# An antibody Fv against ribosomal protein bS16

A methionine on one of the target's helices offers its nonpolar side chain to both chains of the starting antibody. The target is the small ribosomal subunit protein bS16 from Chitinophagaceae, possibly one domain of it. All structures and binding effects here are inferred by computation, not observed.

Target sequence: MPVKIRLQRHGSKKRPFYFIVVADARSPRDGKFIQKLGTYNPLTVPASVQLDRQKALDWLHKGAQPTDTVRRILSFKGVLYLKHLLRGVKLGLFDDAAAMEKFQVWHSEHEAQLKKRQEANARDRRPRRPMAPTGPKRSES

Starting Fv: VH: EVQLVESGGGLVQPGGSLRLSCATSGYPFEIPSAHWVRQAPGKGLEWVASIKVKSGITNYNQRFKGRFTISLDKSKRTAYLQMNSLRAEDTAVYYCASKLLFGLEYWGQGTLVTVSS VL: DIQMTQSPSSLSASVGDRVTITCRASQSIKYKRLNFLHWYQQKPGKAPKVLISYANILQSGVPSRFSGSGSGTDFTLTISSLQPEDFATYYCQHSYNTPWTFGQGTKVEIK

Modelled complex:
């Protein structure tokens, strides 16, 4: 059964808000879904993502196919990196402690980048517009 | 959906033995380790034992002085805790839990062991 | 064995208060950059739930009012604005080596 991880639109015409959902590929985009993994609000600064990393990893392992936008969200939240690290542990390339050290490095850099962006936005007071999700650099893969 | 279900708890007399089971299902990938954690009534959490799923390496809290043995049957996806020479102070709820990357992320609902004459 | 000491053992606070719980390890639980310290929440009659991993990584579904900090031997769990659903017992736990140990717990009561 083909299964997708995709955004489901909610909110109003000019104030979009999204659920991140697992759904059968044949289901209408904004119809029934199998499971909600989180939310995406592009209107906050920076854009707000709430995501259940464990459930997302679970569905990716089962072969669920994320859309391009969801893939960027998964990268931003570190899910794709965790998937990569779990594969390395399974293959014996490093143990779980080493995997978590690698993840901690990514997390520290990610938090620092978010803080810089929040501080720059507060100081600059630019005209508001929705911000797309941004992920960390893809240097680890 | 990941599920852990403990069973085998109950009332046992001091000096007796009991074997707890933790049936697991719904894991999409192999977990690194399985764990037993206990909690006496009104008390805090106490780690009991672990087993690494791939290697079979076990680790124990030495407070139990070899009275407890953790094991794993991969074909049944079931972890066990064999408890021997039980004492009144072993009265507790026994949880099984699974470790992924972020600590003990999946927990069962617990099974009560009461050691009383 | 590494002992984990929490403070306070219990506290009462009002909705909206900032709550701070500390945890001290009897020796360092840091290896390279990683602190092997985790925080759990347990509500009466329920299994524990991991809130924060490796000192400062907030887990899925945990409200942003929860945060963790510290390194080496001294760690802090902070709830920035206490809510009624935060009534629970909180445990720190290390996974640095075996045996793994928990702190004795901190019971948080809402006035």
């Amino acid at each position: 059964m083909p299964v997708k991880i995709r955004l489901q639109r909610h909110g109003s015409k000019k104030r979009p808000f999204y659920f991140i959902v697992v759904a059968d590929a044949r289901s209408p985009r904004d119809g029934k879904f199998i499971q909600k993994l989180g939310t995406y609000n592009p209107l906050t600064v920076p854009a707000s993502v709430q995501l259940d990393r464990q459930k997302a990893l679970d569905w990716l392992h089962k072969g669920a196919q994320p859309t391009d936008t969801v893939r960027r969200i998964l990268s931003f939240k570190g899910v794709l990196y965790l998937k990569h690290l779990l594969r390395g542990v399974k293959l014996g390339l490093f143990d779980d402690a080493a995997a978590m050290e690698k993840f901690q490095v990514w997390h520290s850099e990610h938090e620092a980048q978010l803080k810089k962006r929040q501080e720059a936005n507060a100081r600059d007071r630019r005209p508001r517009r929705p911000m797309a999700p941004t992920g960390p650099k893809r240097s680890e893969s | 959906e990941v599920q852990l279900v403990e069973s085998g708890g109950g009332l046992v007399q001091p000096g007796g033995s009991l074997r707890l089971s933790c049936a697991t299902s719904g894991y999409p990938f192999e977990i690194p380790s399985a764990h037993w954690v206990r909690q006496a009534p009104g008390k805090g959490l106490e780690w009991v034992a672990s087993i690494k799923v791939k290697s079979g390496i076990t680790n124990y809290n030495q407070r139990f002085k070899g009275r407890f043995t953790i094991s794993l049957d991969k074909s049944k996806r079931t972890a066990y805790l064999q408890m021997n020479s039980l004492r009144a102070e072993d009265t507790a709820v026994y949880y099984c839990a699974s470790k992924l990357l972020f600590g003990l992320e999946y927990w069962g609902q617990g099974t009560l062991v009461t050691v009383s004459s | 064995d590494i002992q984990m000491t929490q403070s306070p053992s219990s506290l009462s606070a009002s909705v909206g208060d900032r709550v701070t719980i500390t945890c001290r390890a009897s020796q360092s639980i840091k290896y390279k950059r990683l602190n092997f310290l985790h925080w759990y929440q347990q509500k009466p009659g329920k299994a524990p739930k991991v809130l924060i991993s490796y000192a400062n990584i907030l887990q899925s579904g945990v409200p942003s009012r929860f945060s963790g900090s510290g390194s080496g031997t001294d760690f802090t769990l902070t709830i920035s604005s206490l809510q009624p659903e935060d009534f629970a017992t909180y445990y720190c736990q290390h996974s640095y080596n075996t045996p793994w140990t928990f702190g004795q717990g901190t019971k948080v009561e809402i006035k």

Heavy and light chain residues carry the prefixes H: and L:, while target residues have none. Numbering runs sequentially along each chain. Each variant is compared with the parent sequence, the best design up to that point.

## CDR-L2 and its neighbours

Q: What does the replacement L:I57D do?

A: It is predicted to impair binding. The isoleucine lies against F103, Q104 and H107, whereas the aspartate variant cannot be placed reliably on the target. A charged group probably suits this partly aromatic surface poorly.

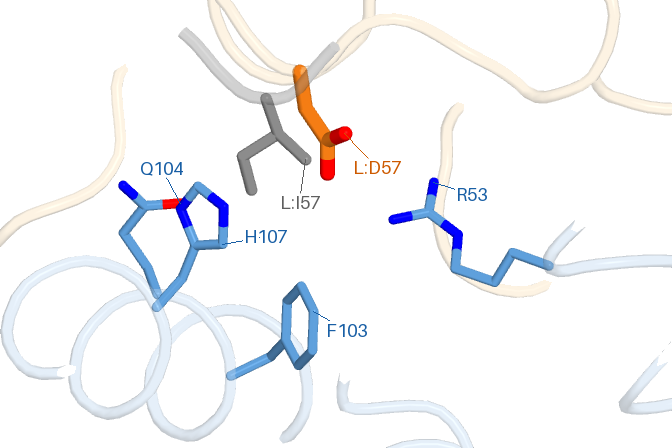
L:I57D with target R53, F103, Q104 and H107, showing the old side chain in gray, the new in orange and the target's residues in blue. Throughout, dashed lines are the polar contacts of just the one model drawn; the discussion ignores those that don't recur across predictions.

Q: And L:I57G, which removes the side chain?

A: Computed binding goes down, again without a dependable pose. Glycine brings no charge, so the likely problem common to both variants is the lost nonpolar cover over F103, Q104 and H107. L:I57 stays.

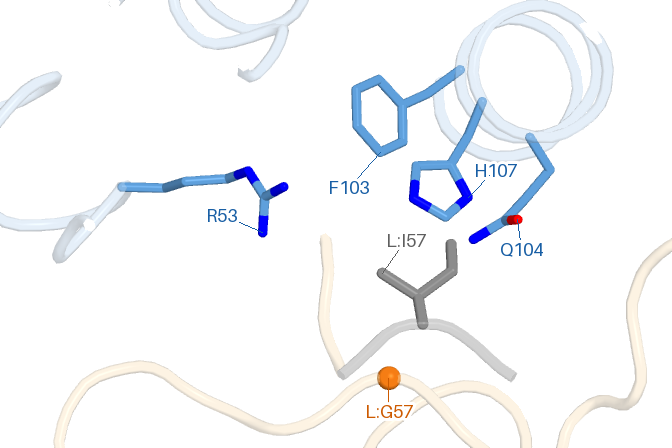
L:I57G with target R53, F103, Q104 and H107.

Q: How does the pair L:N56Y/L:L58D fare?

A: It is predicted to be beneficial and enters the parent sequence. The asparagine only grazed Q104 and H107, and the leucine R53. Now the tyrosine rests on Q104, while the aspartate makes a backbone hydrogen bond with R53 and a hydrogen bond to H107, despite the like charge of E111 nearby.

Elsewhere, L:R33 gains backbone hydrogen bonds with E101 and Q104, L:L34 reaches A97, and H:E105 loses its hydrogen bond to Q54. Closer engagement of this polar patch plausibly helps, but neither replacement can be credited alone.

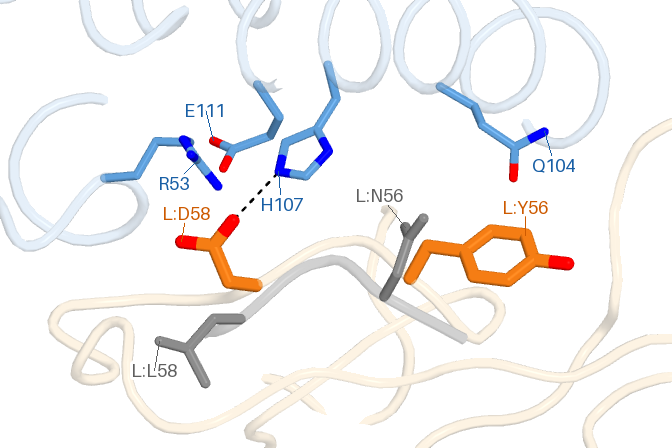
L:N56Y/L:L58D with target R53, Q104, H107 and E111.

Q: What follows from L:S60G?

A: Predicted binding is stronger, and the glycine is kept. Serine touched D52 and hydrogen-bonded to it and to the Q54 backbone. Glycine instead forms a main-chain hydrogen bond with L51, in a target strand. Its small size and flexibility may let the backbones approach each other.

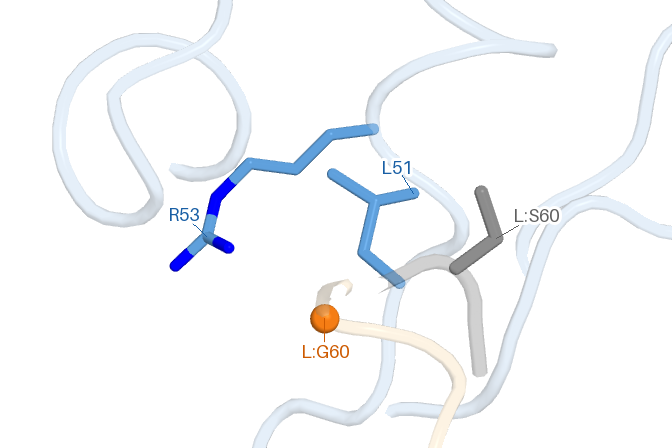
L:S60G with target L51 and R53, the old binder overlaid on the new pose.

## The heavy-chain loops

Q: What is the effect of H:P28M?

A: It is predicted to be neutral, so proline remains. Proline sits against H61, and methionine keeps that contact while extending to K62. The extra reach apparently adds little in this pose.

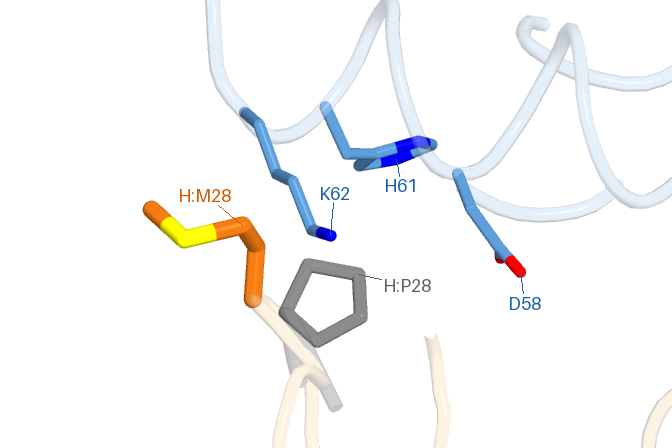
H:P28M with target D58, H61 and K62.

Q: What about H:P32R, in the same loop?

A: This is predicted to boost binding and is carried forward. The proline had no stable partner on the target, while arginine forms a salt bridge with D58. A long, positive side chain suits that acidic residue, though removing proline may also change the loop's shape.

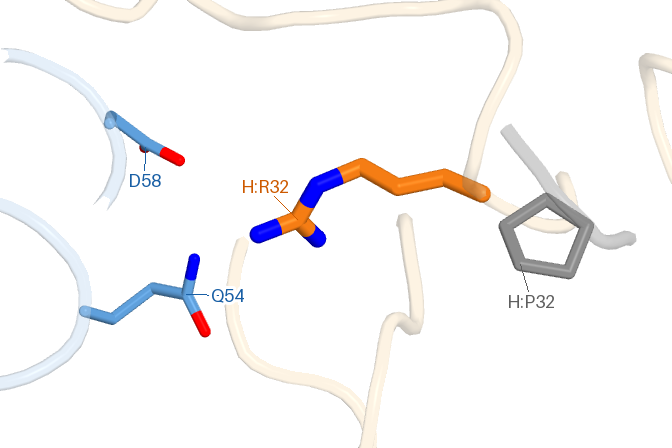
H:P32R with target Q54 and D58.

Q: How does H:L101M compare with the parent sequence?

A: Computed binding is about the same, and leucine stays. Leucine contacts L86, D96 and M100. Methionine keeps L86 and M100 but exchanges D96 for L82 and A99. This largely hydrophobic patch seems to accept either nonpolar side chain.

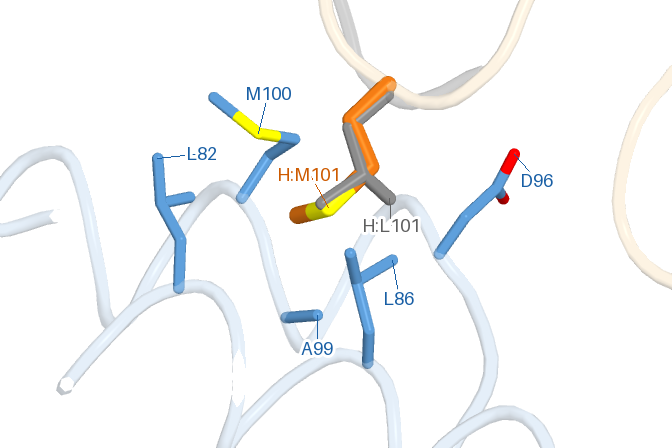
H:L101M with target L82, L86, D96, A99 and M100.

## The light chain beside the target's strand

Q: What happens with L:Q59Y?

A: The replacement is predicted to be neutral and is not adopted. Glutamine only brushes L51, D52 and R53, whereas tyrosine settles on Q54. Meanwhile H:F102 loses contact with F103, and H:E105 with Q54, so gain and losses may cancel.

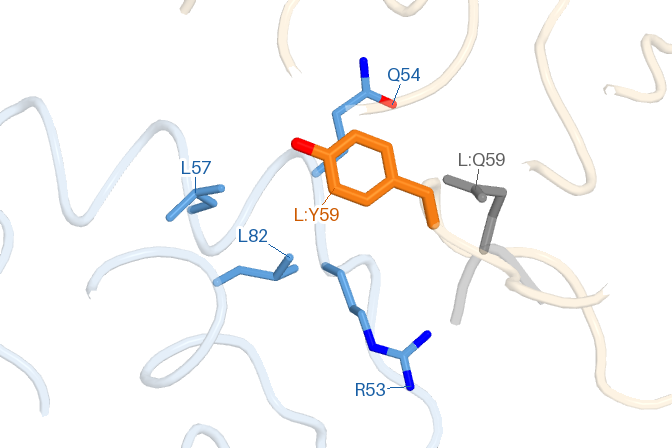
L:Q59Y with target R53, Q54, L57 and L82.

Q: And the combination L:Q59M/L:G60S?

A: It is predicted to be deleterious, leaving the parent sequence unchanged. Methionine finds no lasting contact in place of glutamine's faint ones. Serine touches D52 and R53 and hydrogen-bonds to the R53 backbone, and L:Y56 gains contact with Q104. However, the main-chain bonds from L:G60 and L:G61 to L51 disappear, as does a salt bridge between L:D58 and R53. This fits the earlier preference for glycine, although the methionine may share responsibility.

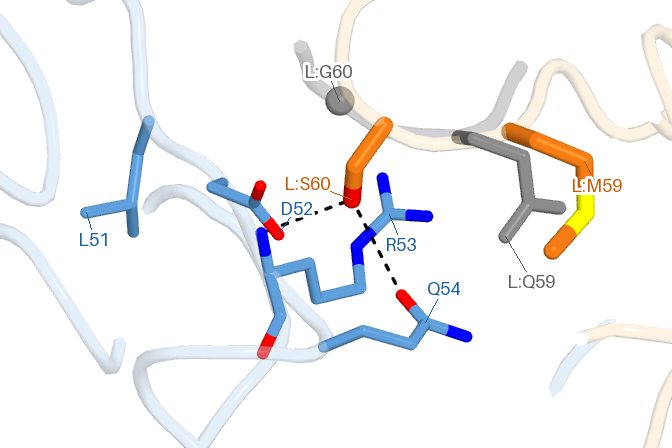
L:Q59M/L:G60S with target L51, D52, R53 and Q54.

## CDR-H1

Q: What does H:P28M do now that the parent sequence contains H:R32?

A: Here it is predicted to improve binding, and it is retained. Proline lay against D58 and H61, while methionine spans H61, L86 and K90. H:Y27 also gains contact with L57, H:I31 meets V89, and H:E1 forms a backbone hydrogen bond with D58.

Only H:P32R separates this variant from the earlier, neutral one. That change may let the loop sit where methionine can reach the nonpolar L86. A replacement's predicted value can depend on its neighbours.

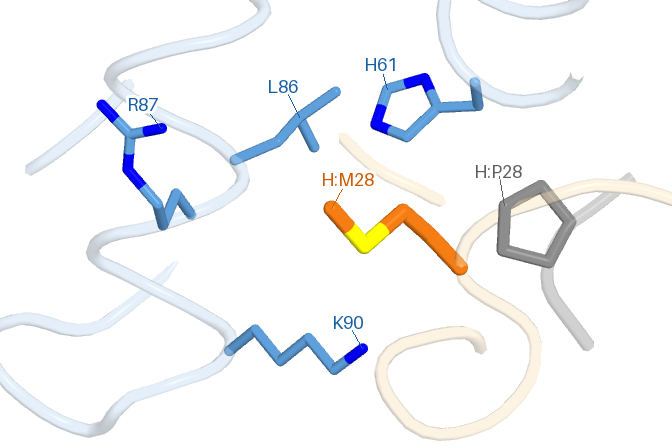
H:P28M with target H61, L86, R87 and K90, the old binder overlaid on the new pose.

Q: What comes of H:Y27S?

A: Predicted binding is weaker, so tyrosine stays. Its ring covers L57, D58 and H61, whereas serine merely skims K62. H:M28 also loses L86 and K90, and H:I31 loses V89. The broad aromatic side chain probably helps seat the loop.

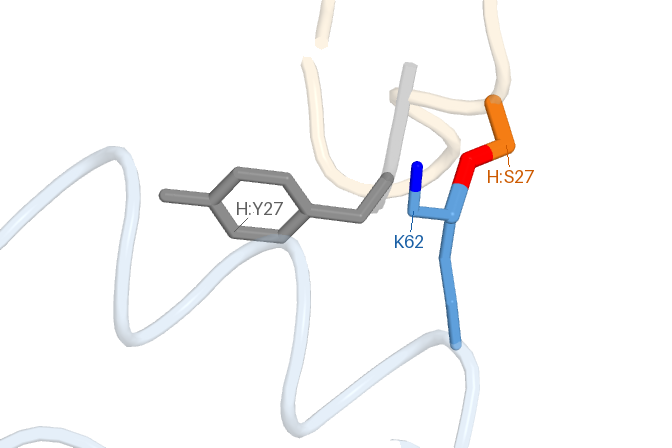
H:Y27S with target K62, the old binder overlaid on the new pose.

Q: How does the design respond to H:I31P?

A: Computed binding is essentially unchanged, and isoleucine is kept. It touches V89 and K90, while proline has no consistent partner. H:Y27 loses L57, H:M28 loses L86, and H:E1 exchanges its bond with D58 for contact with Q35. In possible compensation, H:Y106 hydrogen-bonds to D58 and L:R33 rests against E101.

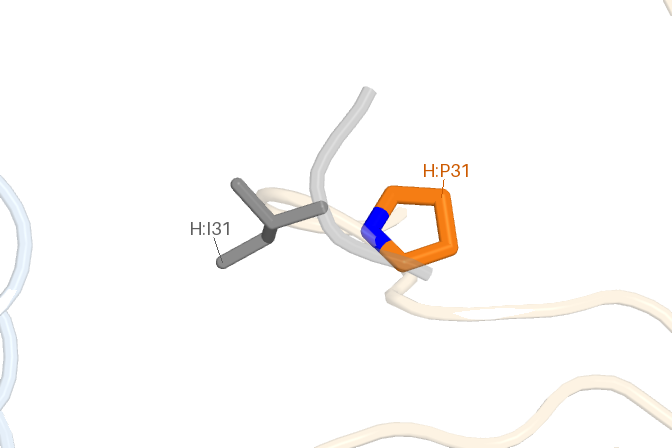
H:I31P, with no target residue near enough to be drawn.

## CDR-L1 and CDR-H3

Q: What does L:K32R change?

A: It is predicted to be neutral, and lysine remains. Lysine already lies against E101. Arginine keeps that contact and adds a salt bridge, while H:E30 reaches K90. Both side chains offer the glutamate a positive charge, which may be why the new bridge brings no predicted advantage.

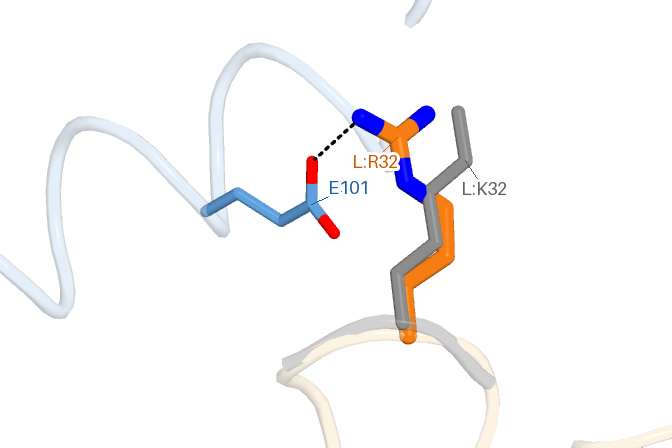
L:K32R with target E101.

Q: What about H:L100I, an exchange between isomers?

A: It is predicted to diminish binding and is dropped. Leucine contacts L86, but isoleucine meets Q54 instead. H:M28 also loses L86, H:Y27 loses L57, and H:E1 loses its bond with D58. The gains are a salt bridge from H:R32 to D96, a hydrogen bond from H:Y106 to D58, and contact between L:Y56 and Q104.

Branching closer to the backbone may keep isoleucine from fitting against L86. Several of the other losses also occur with the neutral H:I31P, so they alone do not explain the result.

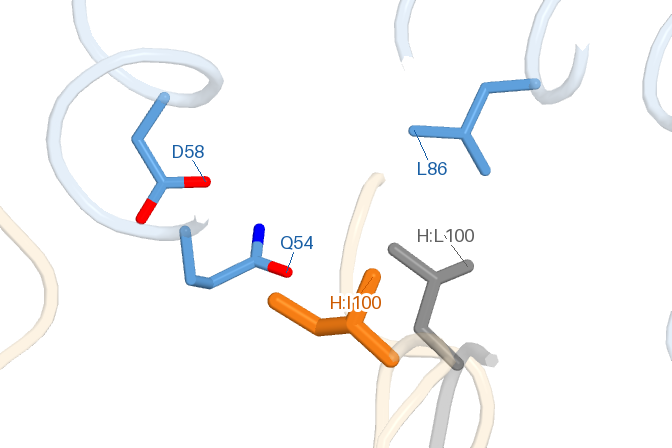
H:L100I with target Q54, D58 and L86.

## The resulting interface

The best design carries H:P28M/H:P32R and L:N56Y/L:L58D/L:S60G. Its predicted binding is far stronger than that of the starting Fv, and its interface is modelled with confidence.

Final Fv: VH: EVQLVESGGGLVQPGGSLRLSCATSGYMFEIRSAHWVRQAPGKGLEWVASIKVKSGITNYNQRFKGRFTISLDKSKRTAYLQMNSLRAEDTAVYYCASKLLFGLEYWGQGTLVTVSS VL: DIQMTQSPSSLSASVGDRVTITCRASQSIKYKRLNFLHWYQQKPGKAPKVLISYAYIDQGGVPSRFSGSGSGTDFTLTISSLQPEDFATYYCQHSYNTPWTFGQGTKVEIK

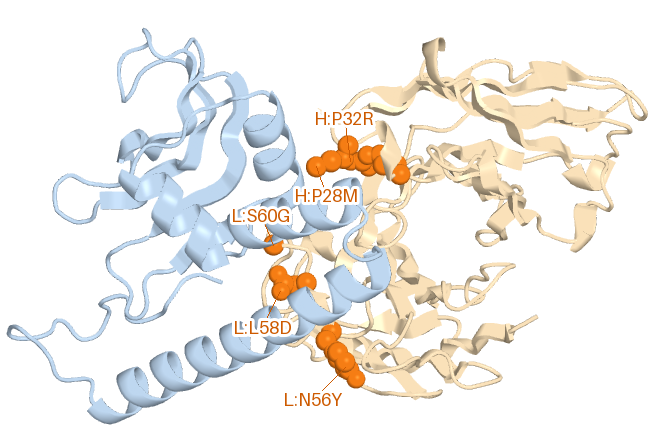
The whole final complex, with the target in pale blue, the binder in pale orange and side chains that differ from the start as orange spheres.

The predictions favor nonpolar cover over L82, L86, M100 and F103. H:L100, H:L101 and H:F102 supply much of it, with methionine tolerated at H:101, while L:L34 and L:Y54 also meet M100. On either side, they favor a hydrophobic L:I57 against F103, Q104 and H107, and an aromatic H:Y27 against L57, D58 and H61.

They also favor a long, nonpolar H:M28 reaching L86 when H:R32 is present. The arginine's bridge to D58 is not among the final contacts, so its role may be indirect. Around the nonpolar centre, H:K99 pairs with D96, lysine or arginine at L:32 faces E101, and L:D58, favored together with L:Y56, engages R53 and H107. Glycine at L:60 appears to allow backbone bonding to L51, made by L:G61 in the final model.

The predictions argue against aspartate or glycine at L:57, serine at H:27, isoleucine at H:100, and restoring serine at L:60, whether or not it is paired with methionine at L:59.